# Mutating a nanobody against a ferredoxin-type protein

The target is a 4Fe-4S ferredoxin-type domain-containing protein, or possibly one domain of it.

Target sequence: MKIKEKFAYWKGVPREEIEWHPTIDETKCVGCGMCATSCGREVFGYNFENNKSYVANPYHCMVGCTSCESWCIYHAISFPDKEKVRDFIKRKNILEKAKKELKEKFKQK

Starting nanobody: QVQLQESGGGLVQAGGSLRLSCAASGSISYDNPMGWYRQAPGKQREFVAISHLELEMYAGSVKGRFTISRDNAKNTVYLQMNSLEPEDTAVYYCNVIDGRDYYWGQGTQVTVSA

A model of the two together, with the target as the first chain:
Amino acid sequence: MKIKEKFAYWKGVPREEIEWHPTIDETKCVGCGMCATSCGREVFGYNFENNKSYVANPYHCMVGCTSCESWCIYHAISFPDKEKVRDFIKRKNILEKAKKELKEKFKQK
Amino acid sequence: QVQLQESGGGLVQAGGSLRLSCAASGSISYDNPMGWYRQAPGKQREFVAISHLELEMYAGSVKGRFTISRDNAKNTVYLQMNSLEPEDTAVYYCNVIDGRDYYWGQGTQVTVSA
Repeated sequence: MKIKEKFAYWKGVPREEIEWHPTIDETKCVGCGMCATSCGREVFGYNFENNKSYVANPYHCMVGCTSCESWCIYHAISFPDKEKVRDFIKRKNILEKAKKELKEKFKQK
Repeated sequence: QVQLQESGGGLVQAGGSLRLSCAASGSISYDNPMGWYRQAPGKQREFVAISHLELEMYAGSVKGRFTISRDNAKNTVYLQMNSLEPEDTAVYYCNVIDGRDYYWGQGTQVTVSA
């Protein structure tokens, strides 16, 4: 599946270039549906045949978001090391992009 | 610490039934998940059923055939296994979850012959 257009970029970078999304350990997932019903970016689907959540749209996940890990009381959800996101921010000139957006967002000269 | 004692495994013909029991000792509250996992030879341990906060959740492969129940006064969980198939052959493990800690029993063998 292709990324929905509203989620396709993060700070001007194609979202697919950033490997940040949840992984579900199927041996721990009990099929409670908490992640699939709570994520507002449609990252998760639910398979009613095997009663498990799955990651349907990994690149819909907001870069750096870990909310679903906190919701999963069975500890079936994991994420990459957050330092990889920090390294990406340093290497890809993300701070410069943020400074430009700041001026536009608050209409500064 | 939590210690778990499973019982009820055995050999049964396809279509038959078995009832597993697991008693927990130690500090277990009603809001600790208790359940069952299984591991067939050469496969990963997989989720079977869990009882938590008055909810029962099942793996898709056992839904409708297996029933988990729990006696909180005895800290005991049960797994009624009906309509058993050869694919249900595995070592069945009782499980209690406390935070991030998964506690396991020694396992009980269930063998379903064709």

The site comprises target loop residues T27–C32, F48–N50 and I73–H75, with strand residues N51 and K52. Both chains are numbered sequentially, without an antibody numbering scheme, and all mutations are in the nanobody. Every structure and binding outcome here is a computational prediction, not a laboratory measurement.

## 1. I50->K + A59->M

Against the starting design, the first running best, I50->K + A59->M is predicted to be deleterious. In CDR2, K50 lies against target V30 and Y74 as isoleucine did, while position 59 still only grazes target N50 and N51. A charge beside these largely nonpolar side chains may be costly.

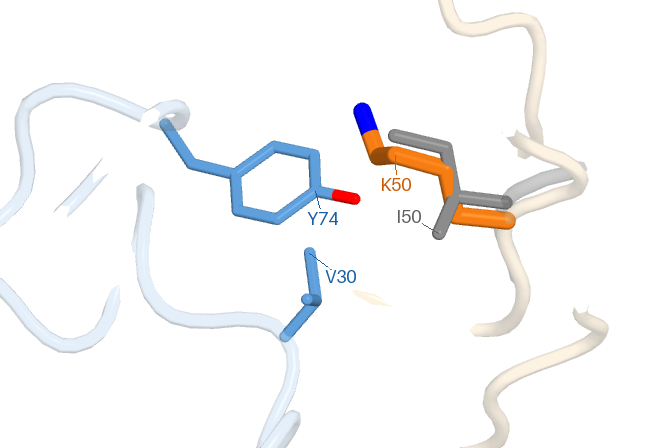
I50->K beside target V30 and Y74, with the old side chain gray, the new one orange and target residues blue. These views use one predicted model apiece and draw its polar contacts as dashes; the discussion ignores those that don't recur across predictions.

## 2. I50->W + G99->H

I50->W + G99->H is expected to reduce affinity sharply, and no reliable complex emerges. Tryptophan may crowd target V30 and Y74, or histidine may disturb the backbone hydrogen bond from CDR3 G99 to target H75.

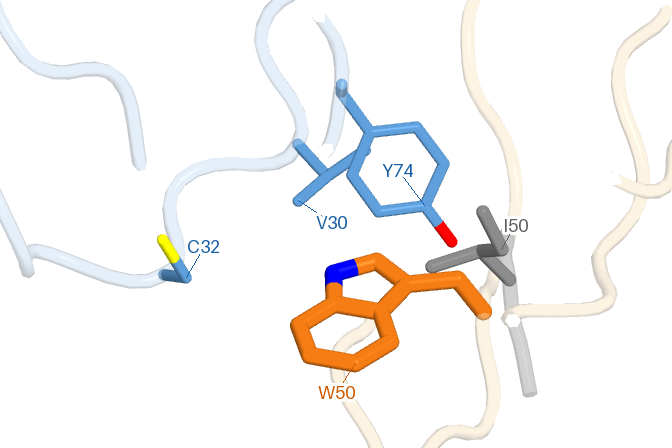
I50->W with target V30, C32 and Y74.

## 3. I50->L + H52->F + Y102->F

With I50->L + H52->F + Y102->F, the nanobody is predicted to bind far worse, and its placement becomes uncertain. CDR2 H52 had hydrogen-bonded to target Y74, and CDR3 Y102 to that residue's backbone. Phenylalanine keeps a ring at each position but has no polar side-chain atoms.

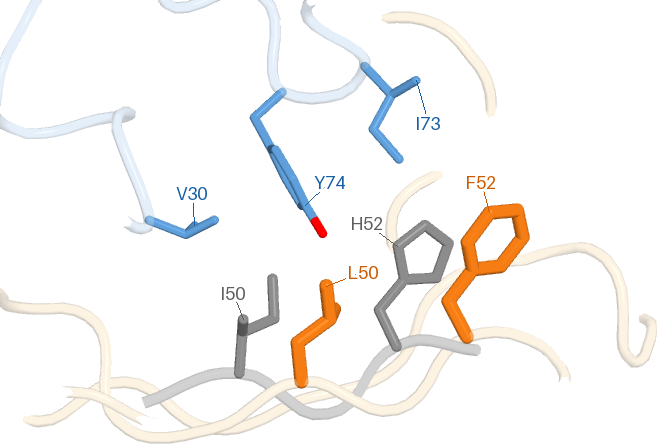
H52->F and I50->L with target V30, I73 and Y74.

## 4. P33->T + Y58->D + Y102->K

P33->T + Y58->D + Y102->K is predicted to be strongly deleterious. It alters CDR1 packing on target Y74, a CDR2 residue whose backbone bonds to target N51, and the CDR3 contact with target K28. Without a dependable model, their effects cannot be separated.

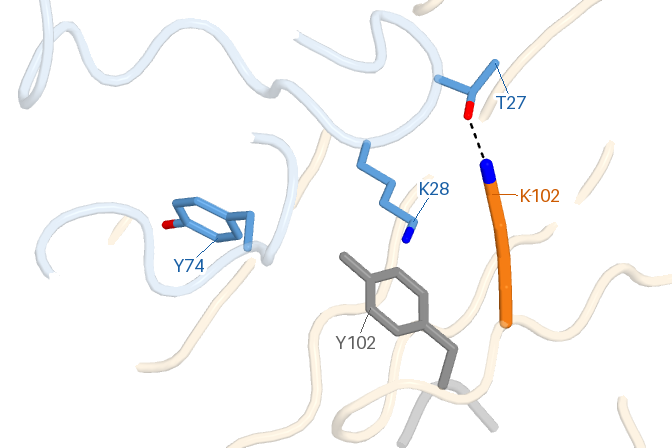
Y102->K with target T27, K28 and Y74.

## 5. P33->V + I97->L + Y102->I

P33->V + I97->L + Y102->I is expected to reduce affinity, leaving the binding arrangement unresolved. All three positions bordered target Y74, CDR3 I97 only lightly. The replacements are hydrophobic, but may not reproduce proline's rigidity or tyrosine's reach.

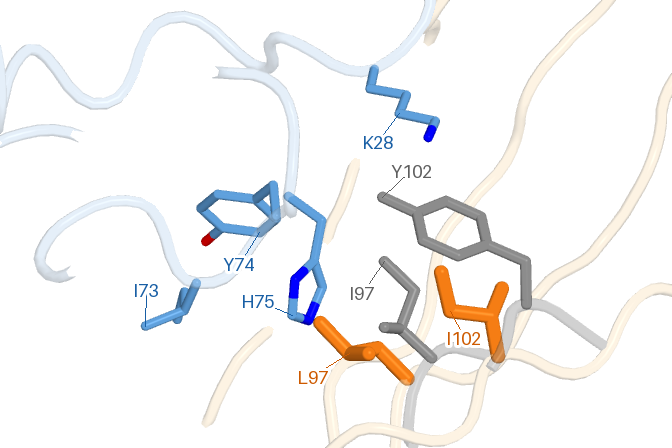
Y102->I and I97->L with target K28, I73, Y74 and H75.

## 6. I50->L + Y102->R

I50->L + Y102->R is predicted to be neutral, and the running best stands. Leucine covers target V30 and Y74, while arginine preserves the packing on target K28 and the hydrogen bond to the Y74 backbone. Leucine's tolerance here suggests that the phenylalanines mattered more in round 3.

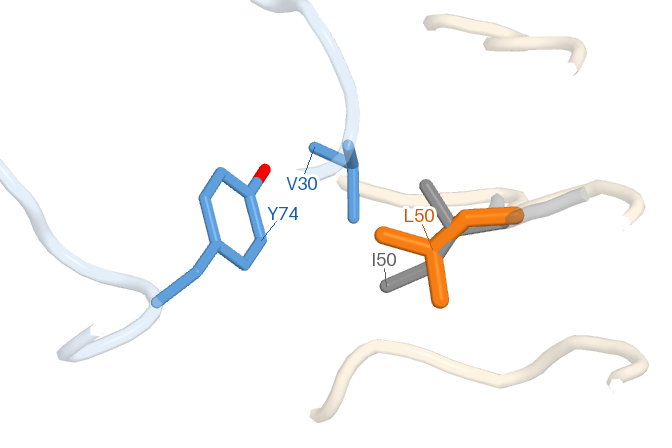
I50->L with target V30 and Y74.

## 7. Y58->R + A59->K

The Y58->R + A59->K variant is predicted to bind worse and cannot be placed confidently. The original residues sat by target N50 and N51. Their positively charged replacements could be repelled by nearby target K52.

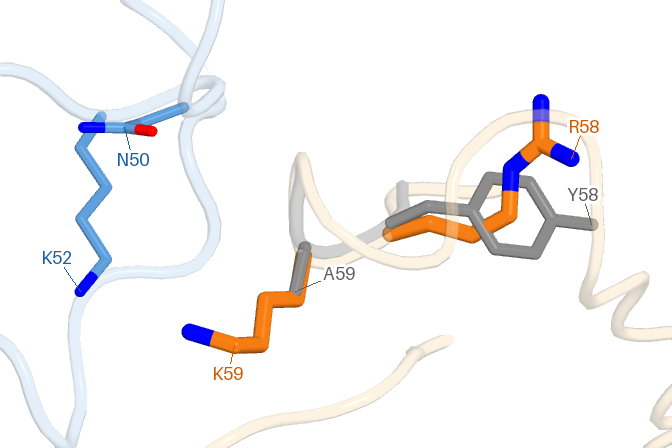
Y58->R and A59->K with target N50 and K52.

## 8. M57->F + A59->D

M57->F + A59->D is expected to enhance affinity and becomes the running best. F57 inherits methionine's packing on target V30 and C32. Where alanine hardly reached the target, D59 forms a salt bridge with its K52, a plausible source of the gain. Framework E46 and F47 also engage target T27, although nanobody H52 stops packing on target Y74.

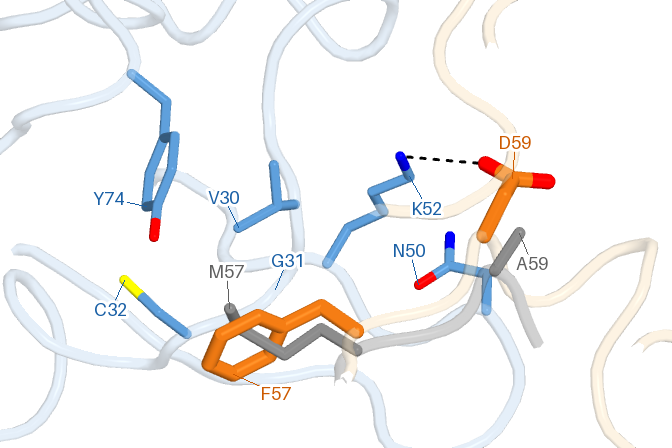
M57->F and A59->D with target V30, G31, C32, N50, K52 and Y74.

## 9. F57->P + D59->A

F57->P + D59->A is predicted to be highly deleterious, with no trustworthy complex. Alanine cannot form the salt bridge to target K52. Proline offers less surface to target V30 and C32 and may distort the CDR2 backbone.

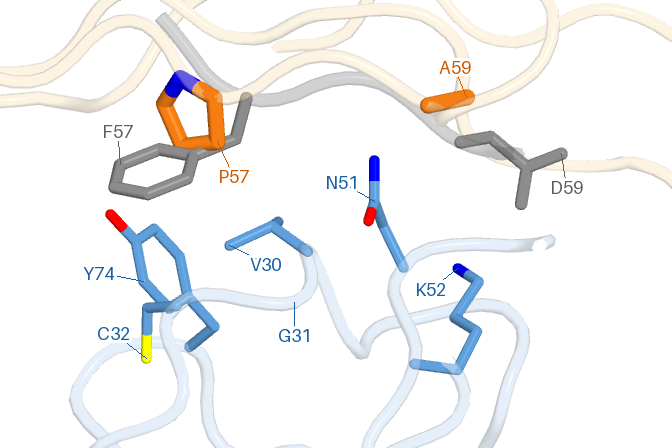
F57->P and D59->A with target V30, G31, C32, N51, K52 and Y74.

## 10. P33->N + H52->I + F57->M

For P33->N + H52->I + F57->M, the expected loss of affinity is large and the orientation uncertain. Methionine already fitted position 57 in the starting design. Suspicion therefore falls on the others: asparagine makes a nonpolar contact with target Y74 polar, and isoleucine cannot supply histidine's hydrogen bond to it.

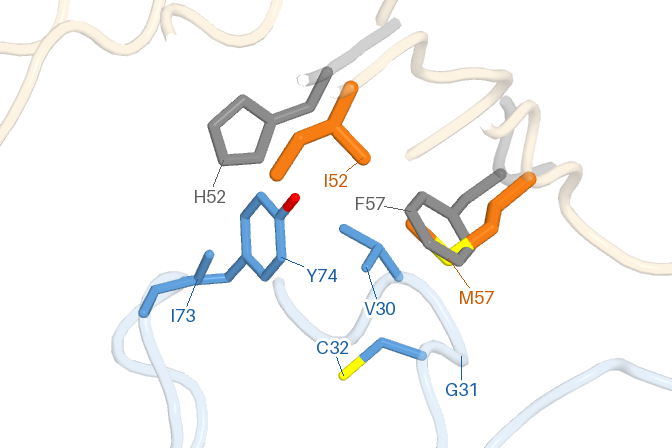
F57->M and H52->I with target V30, G31, C32, I73 and Y74.

## 11. G99->T + Y102->L

G99->T + Y102->L is predicted to weaken binding. Position 99 only brushes target H75 before and after. L102 keeps tyrosine's packing on H75 but loses the hydrogen bond to the target Y74 backbone, which new packing of nanobody I97 on Y74 apparently does not offset.

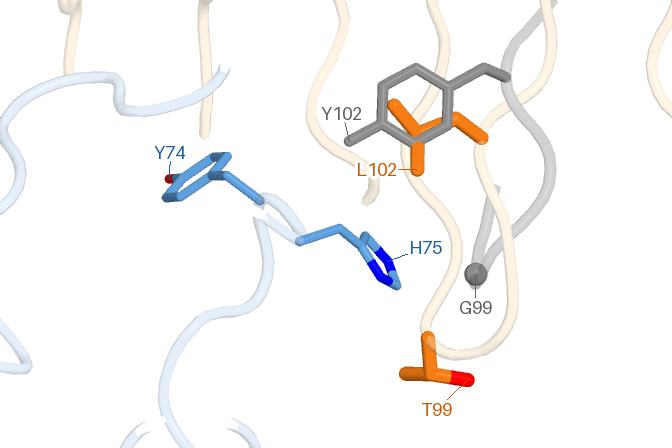
Y102->L and G99->T with target Y74 and H75.

## 12. E54->D + F57->P + D59->A

E54->D + F57->P + D59->A is predicted to bind much worse, without a credible placement. CDR2 E54 had no persistent target contact, and shortening it does not rescue the pair from round 9, which again removes the aromatic ring and the salt bridge.

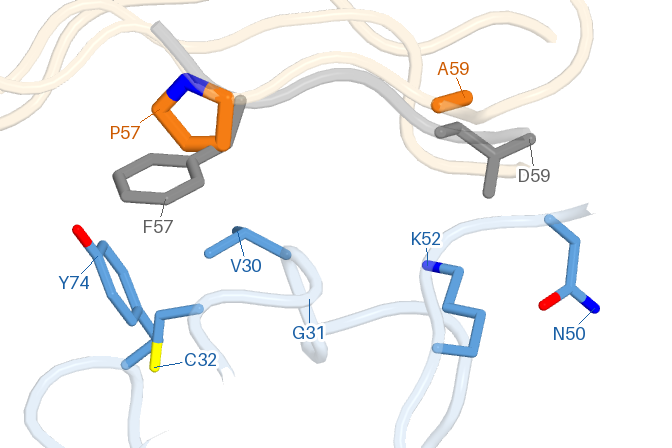
F57->P and D59->A with target V30, G31, C32, N50, K52 and Y74.

## 13. P33->W + H52->Y

A steep fall in affinity is expected from P33->W + H52->Y, and the complex is poorly defined. Both positions adjoined target Y74, one packing and one hydrogen-bonding, so larger rings may overfill the space around it.

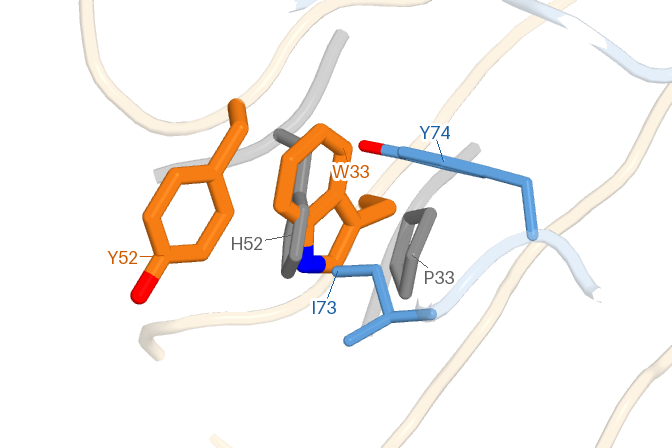
P33->W and H52->Y with target I73 and Y74.

## 14. H52->Y + F57->L

H52->Y + F57->L is predicted to be severely deleterious and yields no convincing arrangement. Leucine keeps a hydrophobic group for target V30 and C32, whereas tyrosine shifts the hydrogen-bonding atom available to target Y74. Recurrence casts suspicion on H52->Y, though it is never tested alone.

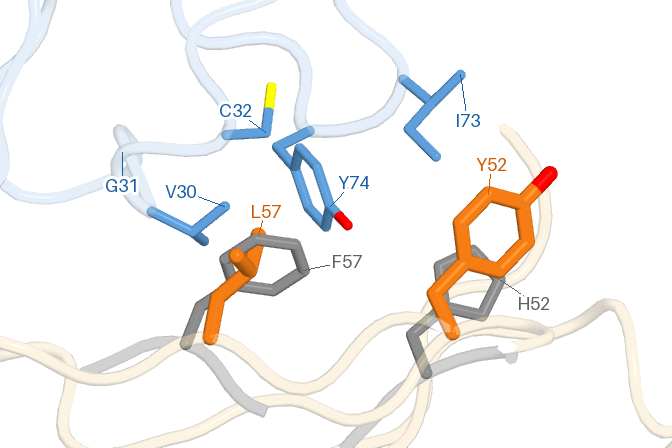
F57->L and H52->Y with target V30, G31, C32, I73 and Y74.

## 15. E54->D + F57->M

E54->D + F57->M is predicted to be beneficial and is carried forward. M57 takes over the packing on target V30 and C32, D54 makes no lasting target contact, and nanobody H52 gains packing on target I73. These contacts explain little, but the result suggests that round 8 owed more to D59 than to F57.

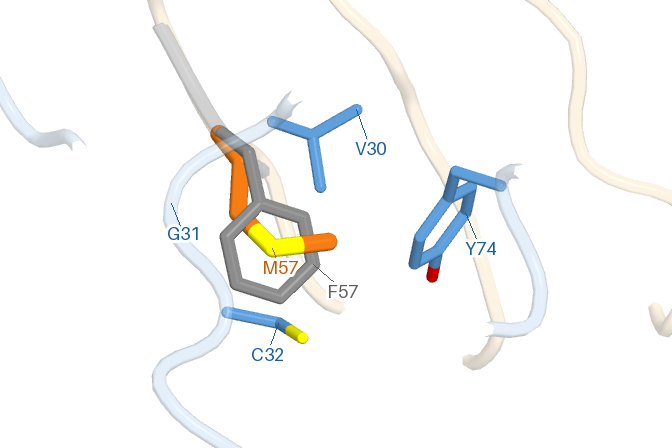
F57->M with target V30, G31, C32 and Y74.

## 16. I50->T + Y58->Q + Y102->E

I50->T + Y58->Q + Y102->E is predicted to bind better, giving a new running best. The smaller T50 still meets target V30 and Y74, and Q58 retains the backbone bond to target N51. E102 packs on target H75 and hydrogen-bonds to it instead of the Y74 backbone, a pairing suited to a carboxylate. Nanobody I97 gains packing on target Y74, while H52 loses its contacts with target I73 and Y74. No single mutation can be credited.

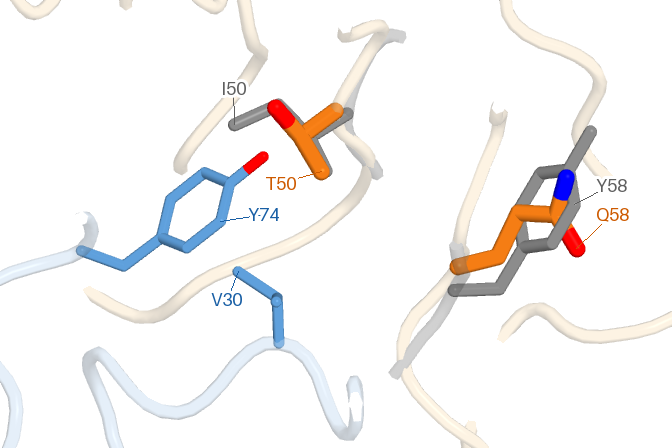
I50->T and Y58->Q with target V30 and Y74.

## 17. I97->L + G99->A

I97->L + G99->A is expected to reduce affinity and is not kept. L97 still rests on target Y74, but A99 lacks glycine's backbone bond to target H75, and E102 loses its hold on H75 too. Glycine's flexibility may let CDR3 approach this histidine.

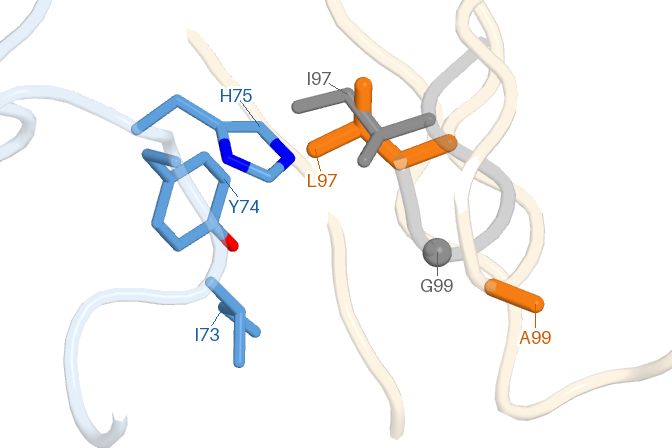
I97->L and G99->A with target I73, Y74 and H75.

## What the predictions favor

The overall best design comes from round 16 and carries I50->T + E54->D + Y58->Q + A59->D + Y102->E. It is predicted to bind far better than the starting nanobody, with moderate confidence in the modelled interface.

Final nanobody: QVQLQESGGGLVQAGGSLRLSCAASGSISYDNPMGWYRQAPGKQREFVATSHLDLEMQDGSVKGRFTISRDNAKNTVYLQMNSLEPEDTAVYYCNVIDGRDEYWGQGTQVTVSA

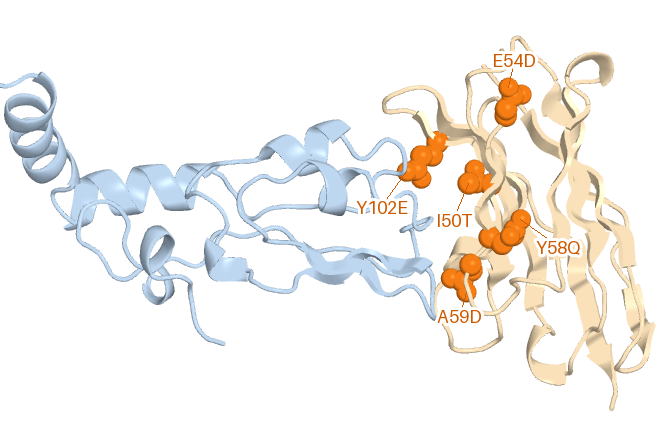
The final complex, with the target pale blue, the nanobody pale orange and side chains that differ from the start as orange spheres.

The predictions favor compact, uncharged packing on target V30, C32 and Y74, supplied by nanobody P33, T50, M57 and I97, with framework F47 also covering V30. They favor an acidic residue at nanobody position 59 opposite target K52, and a long hydrogen-bonding side chain at 102, ultimately glutamate against target H75. Nanobody backbone bonds complete the interface: R45 and F47 to target T27, Q58 to N51, G60 to N50 and G99 to H75.

Although mutations were always tested in combination, the predictions argue against lysine or tryptophan at nanobody position 50, proline at 57, positive charge at 58 and 59, and purely hydrophobic residues at 102. They also favor leaving nanobody P33, G99 and H52 alone, since every variant replacing one is predicted to bind worse, even though H52 ends without a steady target contact.